The target is 2-isopropylmalate synthase from Actinomycetes, possibly just one domain of it, and the starting design is a helical minibinder of 64 residues.

Target: MTGLRLTTELARRGPAAAIVLTDEQVATLGAAKTPPVRVTIGGVTVRVRIGRMGGENLVGLNKAVRAELGVEAGQTVDALVELDEQPREVDVPTELAEALDAEGLRAAFDALAPSARKEHARSVADAKRADTRARRVEAVVASLRGS

Starting binder: ESFLDFIFREFTPEEREEAARLIERFGVSEKFARRYAKEILDVLRDGGGEDNFEWFVNNYADDQ

Predicted starting complex, target first:
């Protein structure tokens, strides 16, 4: 499990407080630039997201979240920041993603129900042989062309 | 012409179109958009797409 533990002063950004992270710190969490995260301060965990604004990486803490954590801007905190589960993102195999993009079908794929997207991605990912994988990619693409 | 064209006149046409789409999708009021036009531009230019705009709305929405 990948996580950042840091001691930092909560910054003020508009009506919110924020944990400011460097690009390197965000990269340690994974490849996503604005991932969902869990933040733990004082034994309380909240689910939020890293955002980008004005060249900064910000774990935003709005009024409700600050009340839950019992924190304010200007306060120094010890925080654990961990990637949250990626419930909406299905790991789309590279070959499938490339084929969908090549035919302009990525939007149609993304419009499918989450279970359907997951099953298509799993079918392609489970193929051990390249020829089987290519056939399964084509089957997904063909199913979307008929719309 | 439109209030979006007026308040975002420093944006490129592409930025204005994207701002308009996101403002409509997330139900952002005209008052909020006027107040935070610069922040909206900053968020759009920093990438992350719709997820980043949602992040911005969630953190600034106490005024909406």
């Amino acid at each position: 499990m990948t996580g950042l533990r840091l001691t930092t002063e909560l910054a003020r950004r508009g009506p919110a407080a924020a944990i400011v992270l460097t690009d390197e710190q965000v990269a340690t969490l994974g490849a996503a630039k604005t991932p969902p995260v869990r933040v733990t301060i004082g034994g309380v965990t909240v689910r939020v997201r890293i955002g980008r604004m004005g060249g900064e990486n910000l774990v935003g803490l709005n009024k409700a979240v600050r009340a839950e954590l019992g924190v304010e801007a200007g306060q120094t905190v010890d925080a654990l920041v961990e990637l949250d589960e990626q419930p909406r993102e299905v790991d789309v195999p590279t070959e499938l993603a490339e084929a969908l993009d090549a035919e302009g079908l990525r939007a149609a794929f993304d419009a499918l129900a989450p279970s359907a997207r997951k099953e298509h991605a799993r079918s392609v990912a489970d193929a051990k042989r390249a020829d089987t994988r290519a056939r399964r990619v084509e089957a997904v693409v063909a199913s979307l062309r008929g719309s | 012409e439109s209030f979006l064209d007026f308040i975002f006149r420093e944006f490129t046409p592409e930025e204005r179109e994207e701002a308009a789409r996101l403002i409509e999708r997330f139900g952002v009021s005209e008052k909020f958009a006027r107040r935070y036009a610069k922040e909206i531009l900053d968020v759009l230019r920093d990438g992350g797409g719709e997820d980043n705009f949602e992040w911005f709305v969630n953190n600034y929405a106490d005024d909406q």

The binder sits with its third and fourth helices against the target strand running from Arg49 to Met53. Its Glu39, Val43, Trp55, Phe56 and Tyr60 gather around the target's Met53, while its Asp46, Asn52, Trp55 and Asn59 hydrogen-bond to target backbone. Binder Asp51 adds a salt bridge to the target's Arg49.

All structures and binding changes here are computed predictions, not measurements. Each design is compared with the reference, the best so far, beginning with this one.

## Glu1 to Met

It would seem that swapping Glu1 to Met leaves predicted affinity where it was. Neither side chain at this end of the binder makes lasting contact with the target. The model drops the salt bridge from binder Asp51 to target Arg49 at no evident cost, and the reference stands.

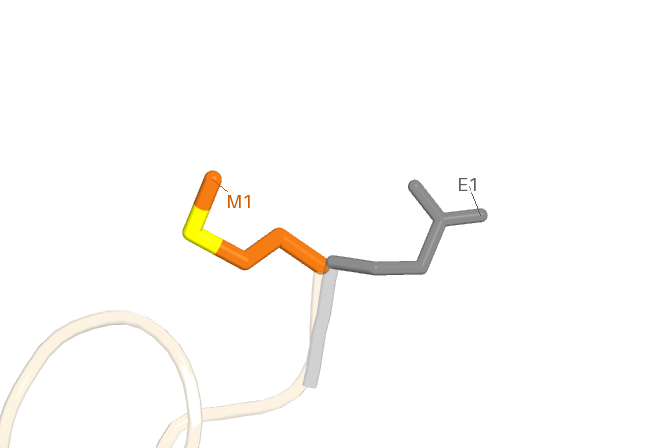
Glu1 to Met, with the old binder overlaid on the new pose, the old side chain gray and the new orange; target residues, blue in these close-ups, are too distant to appear. In every panel, a dashed line is a polar contact in that particular model; the text follows the consensus of the predictions, so the two can differ.

## Glu39 to Phe

Taken alone, Glu39 to Phe is predicted to bind less tightly than the reference. The glutamate, on helix 3, lies against the target's Met53, and the ring reaches both Met53 and Gly14. But binder Tyr60 loses its touch on Gly14, and binder Asp46 its hydrogen bond to the Met53 backbone. Both find other polar partners, yet the bulky ring probably disturbs more than it adds. We keep the glutamate.

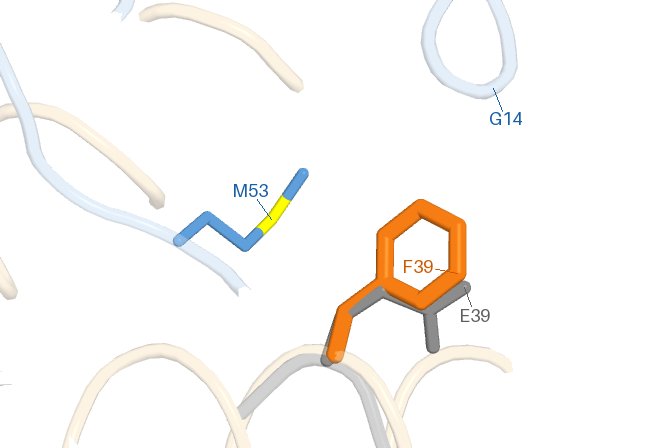
Glu39 to Phe, old binder overlaid on the new pose, beside target Gly14 and Met53.

## Asn59 to Arg

Against the reference, Asn59 to Arg comes out far worse in predicted binding. The asparagine, on helix 4, nestles against the target's Ala16 and Gly60 and hydrogen-bonds to the backbone of its Leu61. With arginine the model cannot place the binder reliably. I suspect a site this close to target backbone suits a short amide and has no room for a long, charged chain. Asn59 stays.

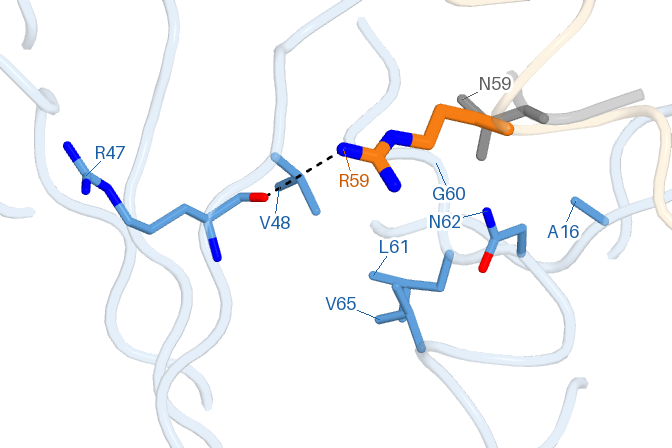
Asn59 to Arg, among target residues including Ala16, Gly60, Leu61 and Asn62.

## Tyr36 to His, Glu39 to Lys, Gly48 to Leu and Tyr60 to Ile

Combining Tyr36 to His, Glu39 to Lys, Gly48 to Leu and Tyr60 to Ile gives a binder predicted to be much looser, with no dependable pose. In the reference, Tyr36 and Gly48 only graze the target's Pro15 and Thr34, respectively. Glu39 touches target Met53, and Tyr60 spans target Gly14, Pro15 and Met53. The tyrosine at 60 has the most contact to lose, but we cannot single out any swap, and none is kept.

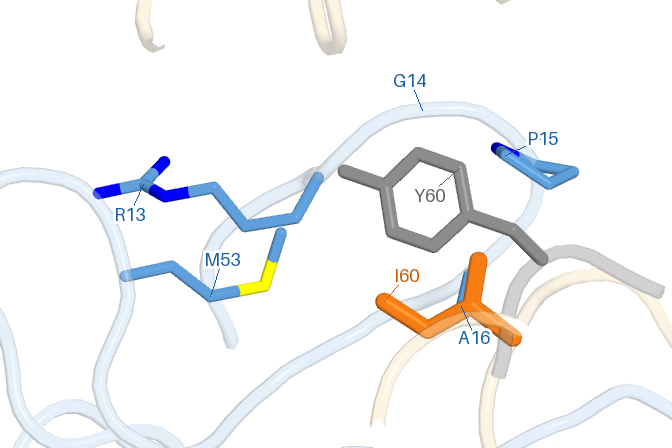
Tyr60 to Ile, with target Arg13, Gly14, Pro15, Ala16 and Met53.

## Glu50 to Ala

The modeled complex suggests that Glu50 to Ala tightens binding. Neither residue at this helix 4 position holds a contact with the target. The changes appear on helix 2, where binder Arg25 forms a salt bridge with target Asp126, though close to the like charge of Arg122, and the backbone of binder Glu24 hydrogen-bonds to target Arg136. Alanine favors helices and removes a charge, which may let the binder settle differently. This becomes the reference.

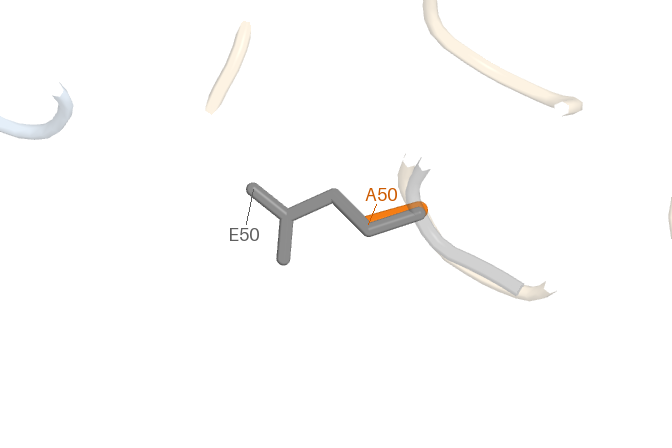
Glu50 to Ala, old binder overlaid on the new pose, with no target residue near enough to draw.

## Tyr60 to Lys

Tyr60 to Lys seems to hurt predicted binding badly, and the model finds no convincing placement for the binder. The tyrosine ring offers a broad, flat face to the target's Gly14, Pro15 and Met53. A thin, flexible lysine probably cannot cover that largely nonpolar patch, and it brings a charge as well. The tyrosine remains.

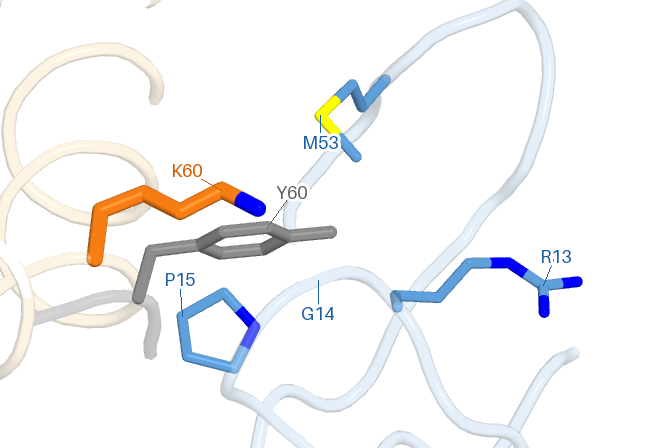
Tyr60 to Lys, facing target Arg13, Gly14, Pro15 and Met53.

## Arg9 to Lys

Arg9 to Lys appears to leave modeled affinity unchanged. The swap preserves the charge on helix 1, and neither residue engages the target. At the far end of the binder, Asp62 and Asp63 let go of the target's Lys63 and Pro15, apparently without penalty. The reference is unchanged.

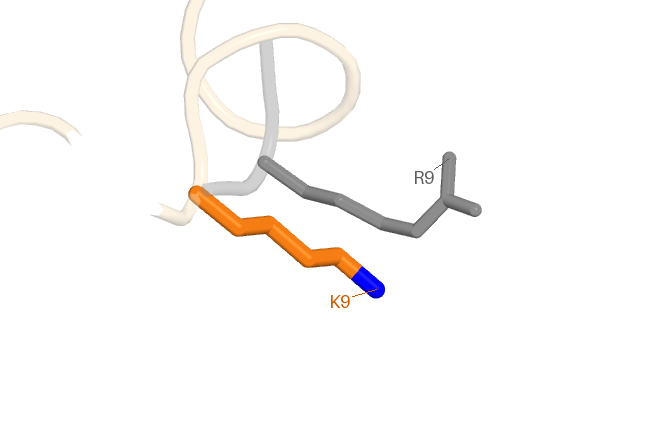
Arg9 to Lys, with no target residue close enough to show.

## Tyr36 to Lys and Val43 to Leu

Taken together, Tyr36 to Lys and Val43 to Leu are expected to bind less tightly than the reference. Lysine gives up the tyrosine's faint touch on target Pro15. Valine rests against target Met53, whereas the larger leucine merely brushes Met53 and Arg52. Binder Asp42 also leaves target Gly54, and binder Asp46 loses its bond to the Met53 backbone. Leucine may be nudging helix 3 away, though the pair cannot be separated. Both are dropped.

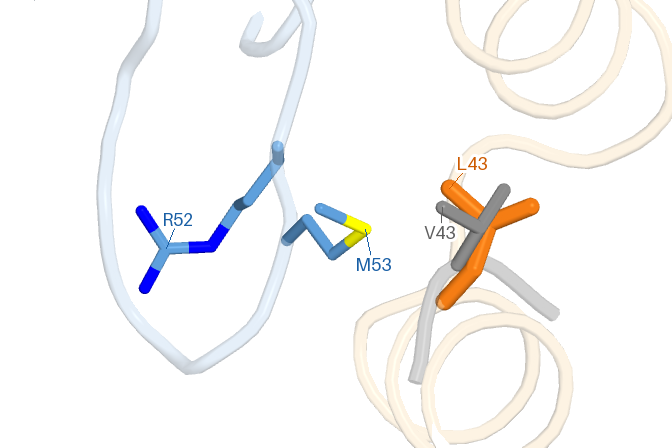
Val43 to Leu, next to target Arg52 and Met53.

## Trp55 to Asn

Set beside the reference, Trp55 to Asn is about equivalent in predicted binding. The tryptophan, on helix 4, covers the target's Arg49, Gly51, Met53 and Leu58. Asparagine keeps only the contact with Arg49, including the hydrogen bond to its backbone, and binder Asn59 loses its bond to target Leu61. The contacts don't explain why so much can go at so little cost. With no gain, the tryptophan stays.

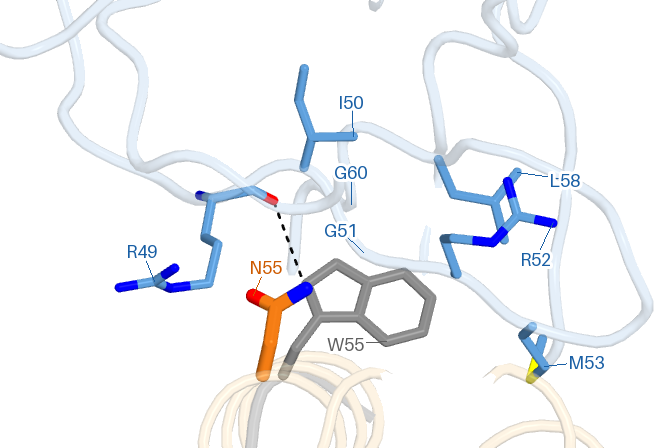
Trp55 to Asn, with target residues including Arg49, Gly51, Met53 and Leu58.

## Asn52 to Val

With Asn52 to Val, the computed complex is likely much looser than the reference. The asparagine, on helix 4, touches the target's Thr34 and Arg52 and hydrogen-bonds to the Arg52 backbone. Valine retains only Thr34, and helix 2 loses contacts with target Asp126 and Arg136. Valine is similar in size but has no side-chain donor or acceptor, so the missing backbone bond is the likely cause. We keep Asn52.

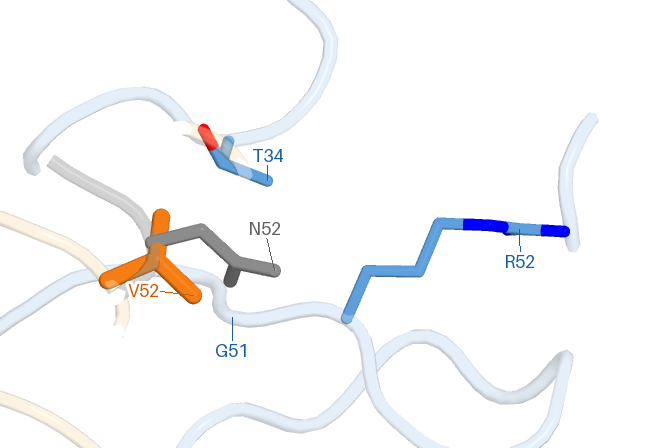
Asn52 to Val, beside target Thr34, Gly51 and Arg52.

## Ser2 to Asn, Arg25 to Leu, Phe32 to Leu and Asp42 to Glu

The model suggests that Ser2 to Asn, Arg25 to Leu, Phe32 to Leu and Asp42 to Glu together strengthen binding. Positions 2 and 32 stay clear of the target. On helix 2, Leu25 trades the arginine's mixed surroundings, attraction to target Asp126 and repulsion from Arg122, for a place against the target helix bearing Ala116, Glu119 and His120. Binder Phe26, Ala50 and Asp51 also gain contacts with that helix. The longer Glu42 reaches target Met53 as well as Gly54. Either site could contribute, and all four swaps enter the new reference.

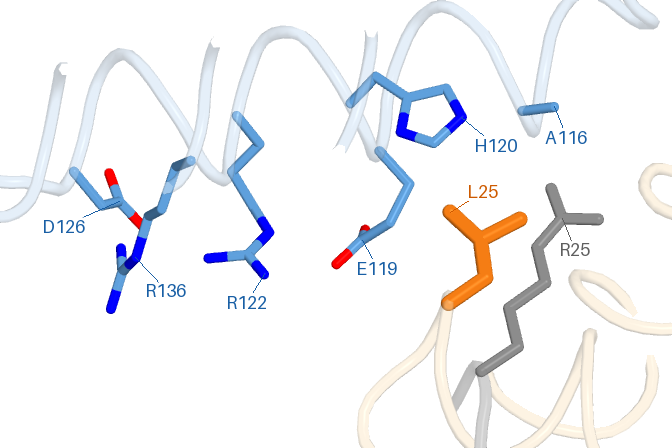
Arg25 to Leu, with target Ala116, Glu119, His120, Arg122, Asp126 and Arg136.

## Asp51 to Tyr and Glu54 to Tyr

Swapping Asp51 to Tyr and Glu54 to Tyr seems to harm predicted binding. In the reference these helix 4 acids both hydrogen-bond to the target's Ser115, and they form salt bridges with its Arg49 and Lys118, respectively. Tyr51 instead leans on target Arg49 and Ala107, while Tyr54 scarcely reaches Arg49. The pose shifts, and binder Leu25 leaves its patch. Large neutral rings seem a poor match for this polar, positive spot, and neither is kept.

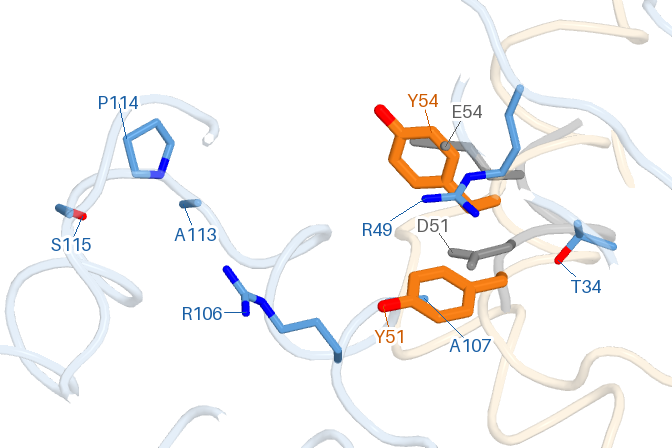
Asp51 to Tyr and Glu54 to Tyr, with target residues including Arg49, Ala107 and Ser115.

## Trp55 to Met and Tyr60 to Leu

It would seem that Trp55 to Met with Tyr60 to Leu leaves predicted affinity far lower. Of the tryptophan's broad footprint on the target, methionine retains only Gly51. Leucine touches only target Pro15, where tyrosine also reached Arg13, Gly14 and Met53. Binder Asn59 loses its backbone partner too. Since position 55 tolerated asparagine earlier, I suspect position 60 more, though this design does not isolate it. Both aromatics stay.

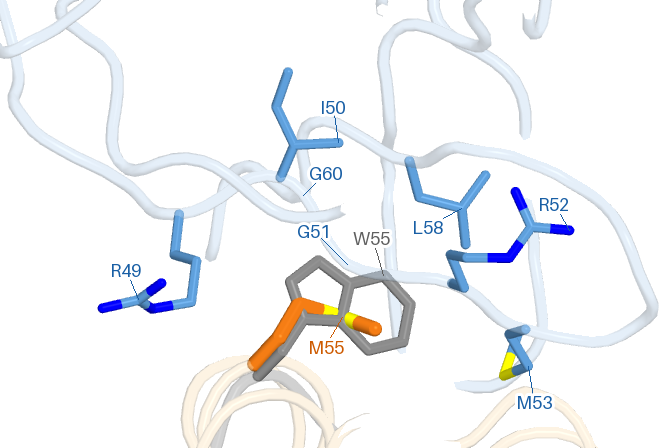
Trp55 to Met, with target residues including Arg49, Gly51, Met53 and Leu58.

## Glu42 to Leu and Asp62 to Ser

As a pair, Glu42 to Leu and Asp62 to Ser may well bind as tightly as the reference, by the model's estimate. Leucine meets the target's Met53 and Gly54 just as glutamate did, suggesting that position 42 needs no charge. Serine gives up the bond to the backbone of target Lys63, while binder Glu54 gains a salt bridge to target Arg49. The reference holds.

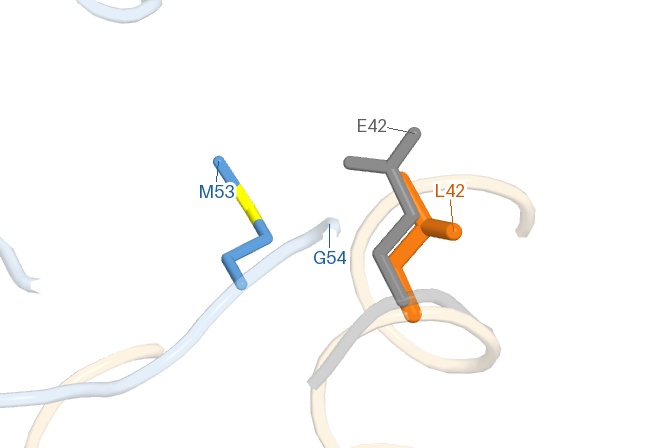
Glu42 to Leu, against target Met53 and Gly54.

## Asp46 to Ser and Tyr60 to Ile

Asp46 to Ser with Tyr60 to Ile comes out worse than the reference in predicted binding. The aspartate, on helix 3, hydrogen-bonds to the target backbone at Met53, Gly54 and Gly55, a run of amides well suited to a carboxylate. Serine loses those bonds and just touches target Arg52. Isoleucine keeps target Met53 but misses Arg13 through Pro15. Either loss could account for the decline, and neither swap goes forward.

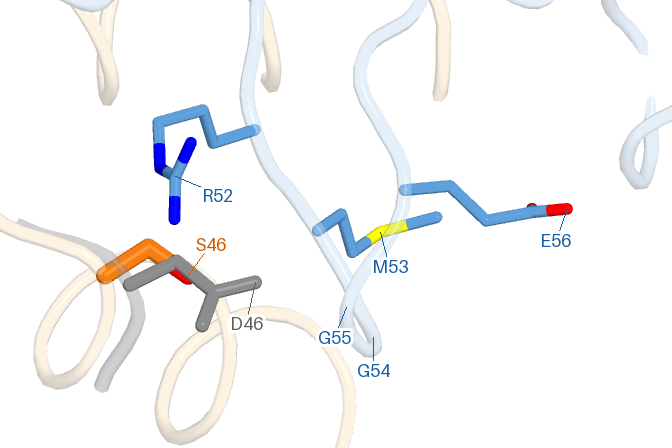
Asp46 to Ser, beside the target stretch from Arg52 to Glu56.

## Phe8 to Arg and Ser29 to Thr

With Phe8 to Arg and Ser29 to Thr, the binder is predicted to be tighter than the reference. Position 8 lies on helix 1 and position 29 in a loop, and neither has a steady contact with the target before or after. An effect on the binder's own fold is possible, but the contacts offer no explanation. Both swaps join the reference.

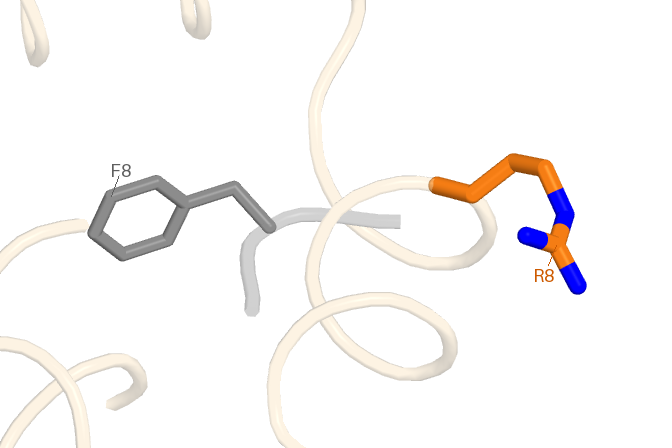
Phe8 to Arg, old binder overlaid on the new pose, with no target residue in range.

## Leu25 to Thr

The modeled complex suggests that Leu25 to Thr makes little difference to binding. The smaller threonine no longer holds onto the target's Ala116, Glu119 and His120, so the leucine's contacts appear dispensable. If this position contributed to the earlier gain, removing arginine may have mattered more than adding leucine. The reference keeps Leu25.

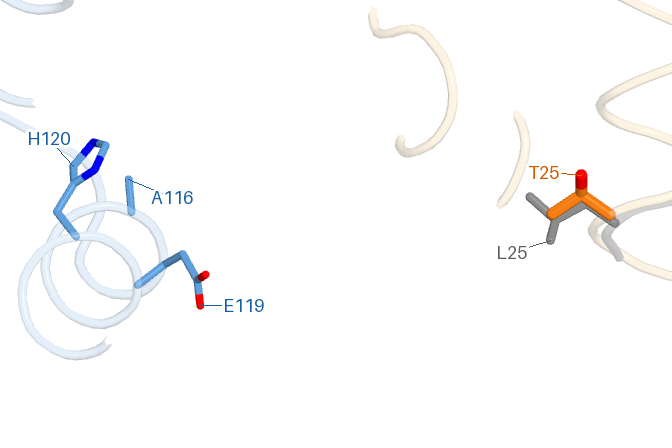
Leu25 to Thr, near target Ala116, Glu119 and His120.

## What the target wants

The best design is the one that added Phe8 to Arg and Ser29 to Thr. It also carries Ser2 to Asn, Arg25 to Leu, Phe32 to Leu, Asp42 to Glu and Glu50 to Ala. Its interface is modeled with confidence, and its predicted binding is far better than the start's.

Final binder: ENFLDFIRREFTPEEREEAARLIELFGVTEKLARRYAKEILEVLRDGGGADNFEWFVNNYADDQ

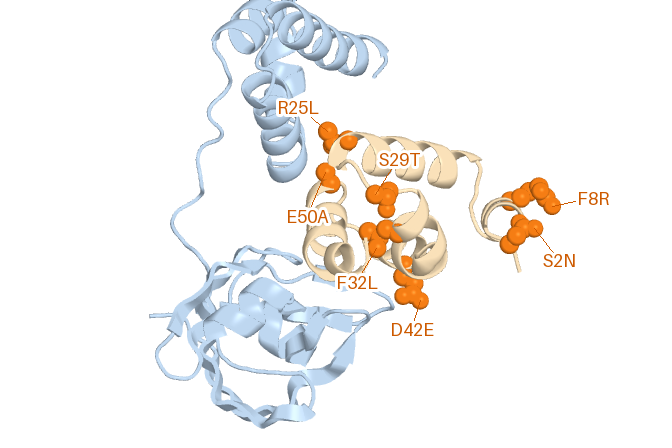
The whole final complex, target pale blue and binder pale orange, with side chains changed from the start as orange spheres.

The predictions favor short polar side chains that meet exposed target backbone: binder Asn52 at Arg52, Asn59 at Leu61 and probably Asp46 at Met53 through Gly55. They favor Tyr60 across the target's Gly14, Pro15 and Met53, since every design replacing it fares worse, though only lysine is tried alone. Around Met53, the binder's Glu39 and Val43 are worth keeping. Toward the target's Ser115, with Arg49 and Lys118 nearby, the preference is for the acidic pair at binder positions 51 and 54, and alanine does better than glutamate at 50.

Binder positions 25, 42, 55 and 62 look more forgiving, and some gains come from positions outside the interface. What the predictions discourage is extra bulk on helix 3 beside Met53, paired rings in place of the helix 4 acids, losing the ring at 60, and trading either backbone-binding asparagine for a nonpolar or long, charged side chain.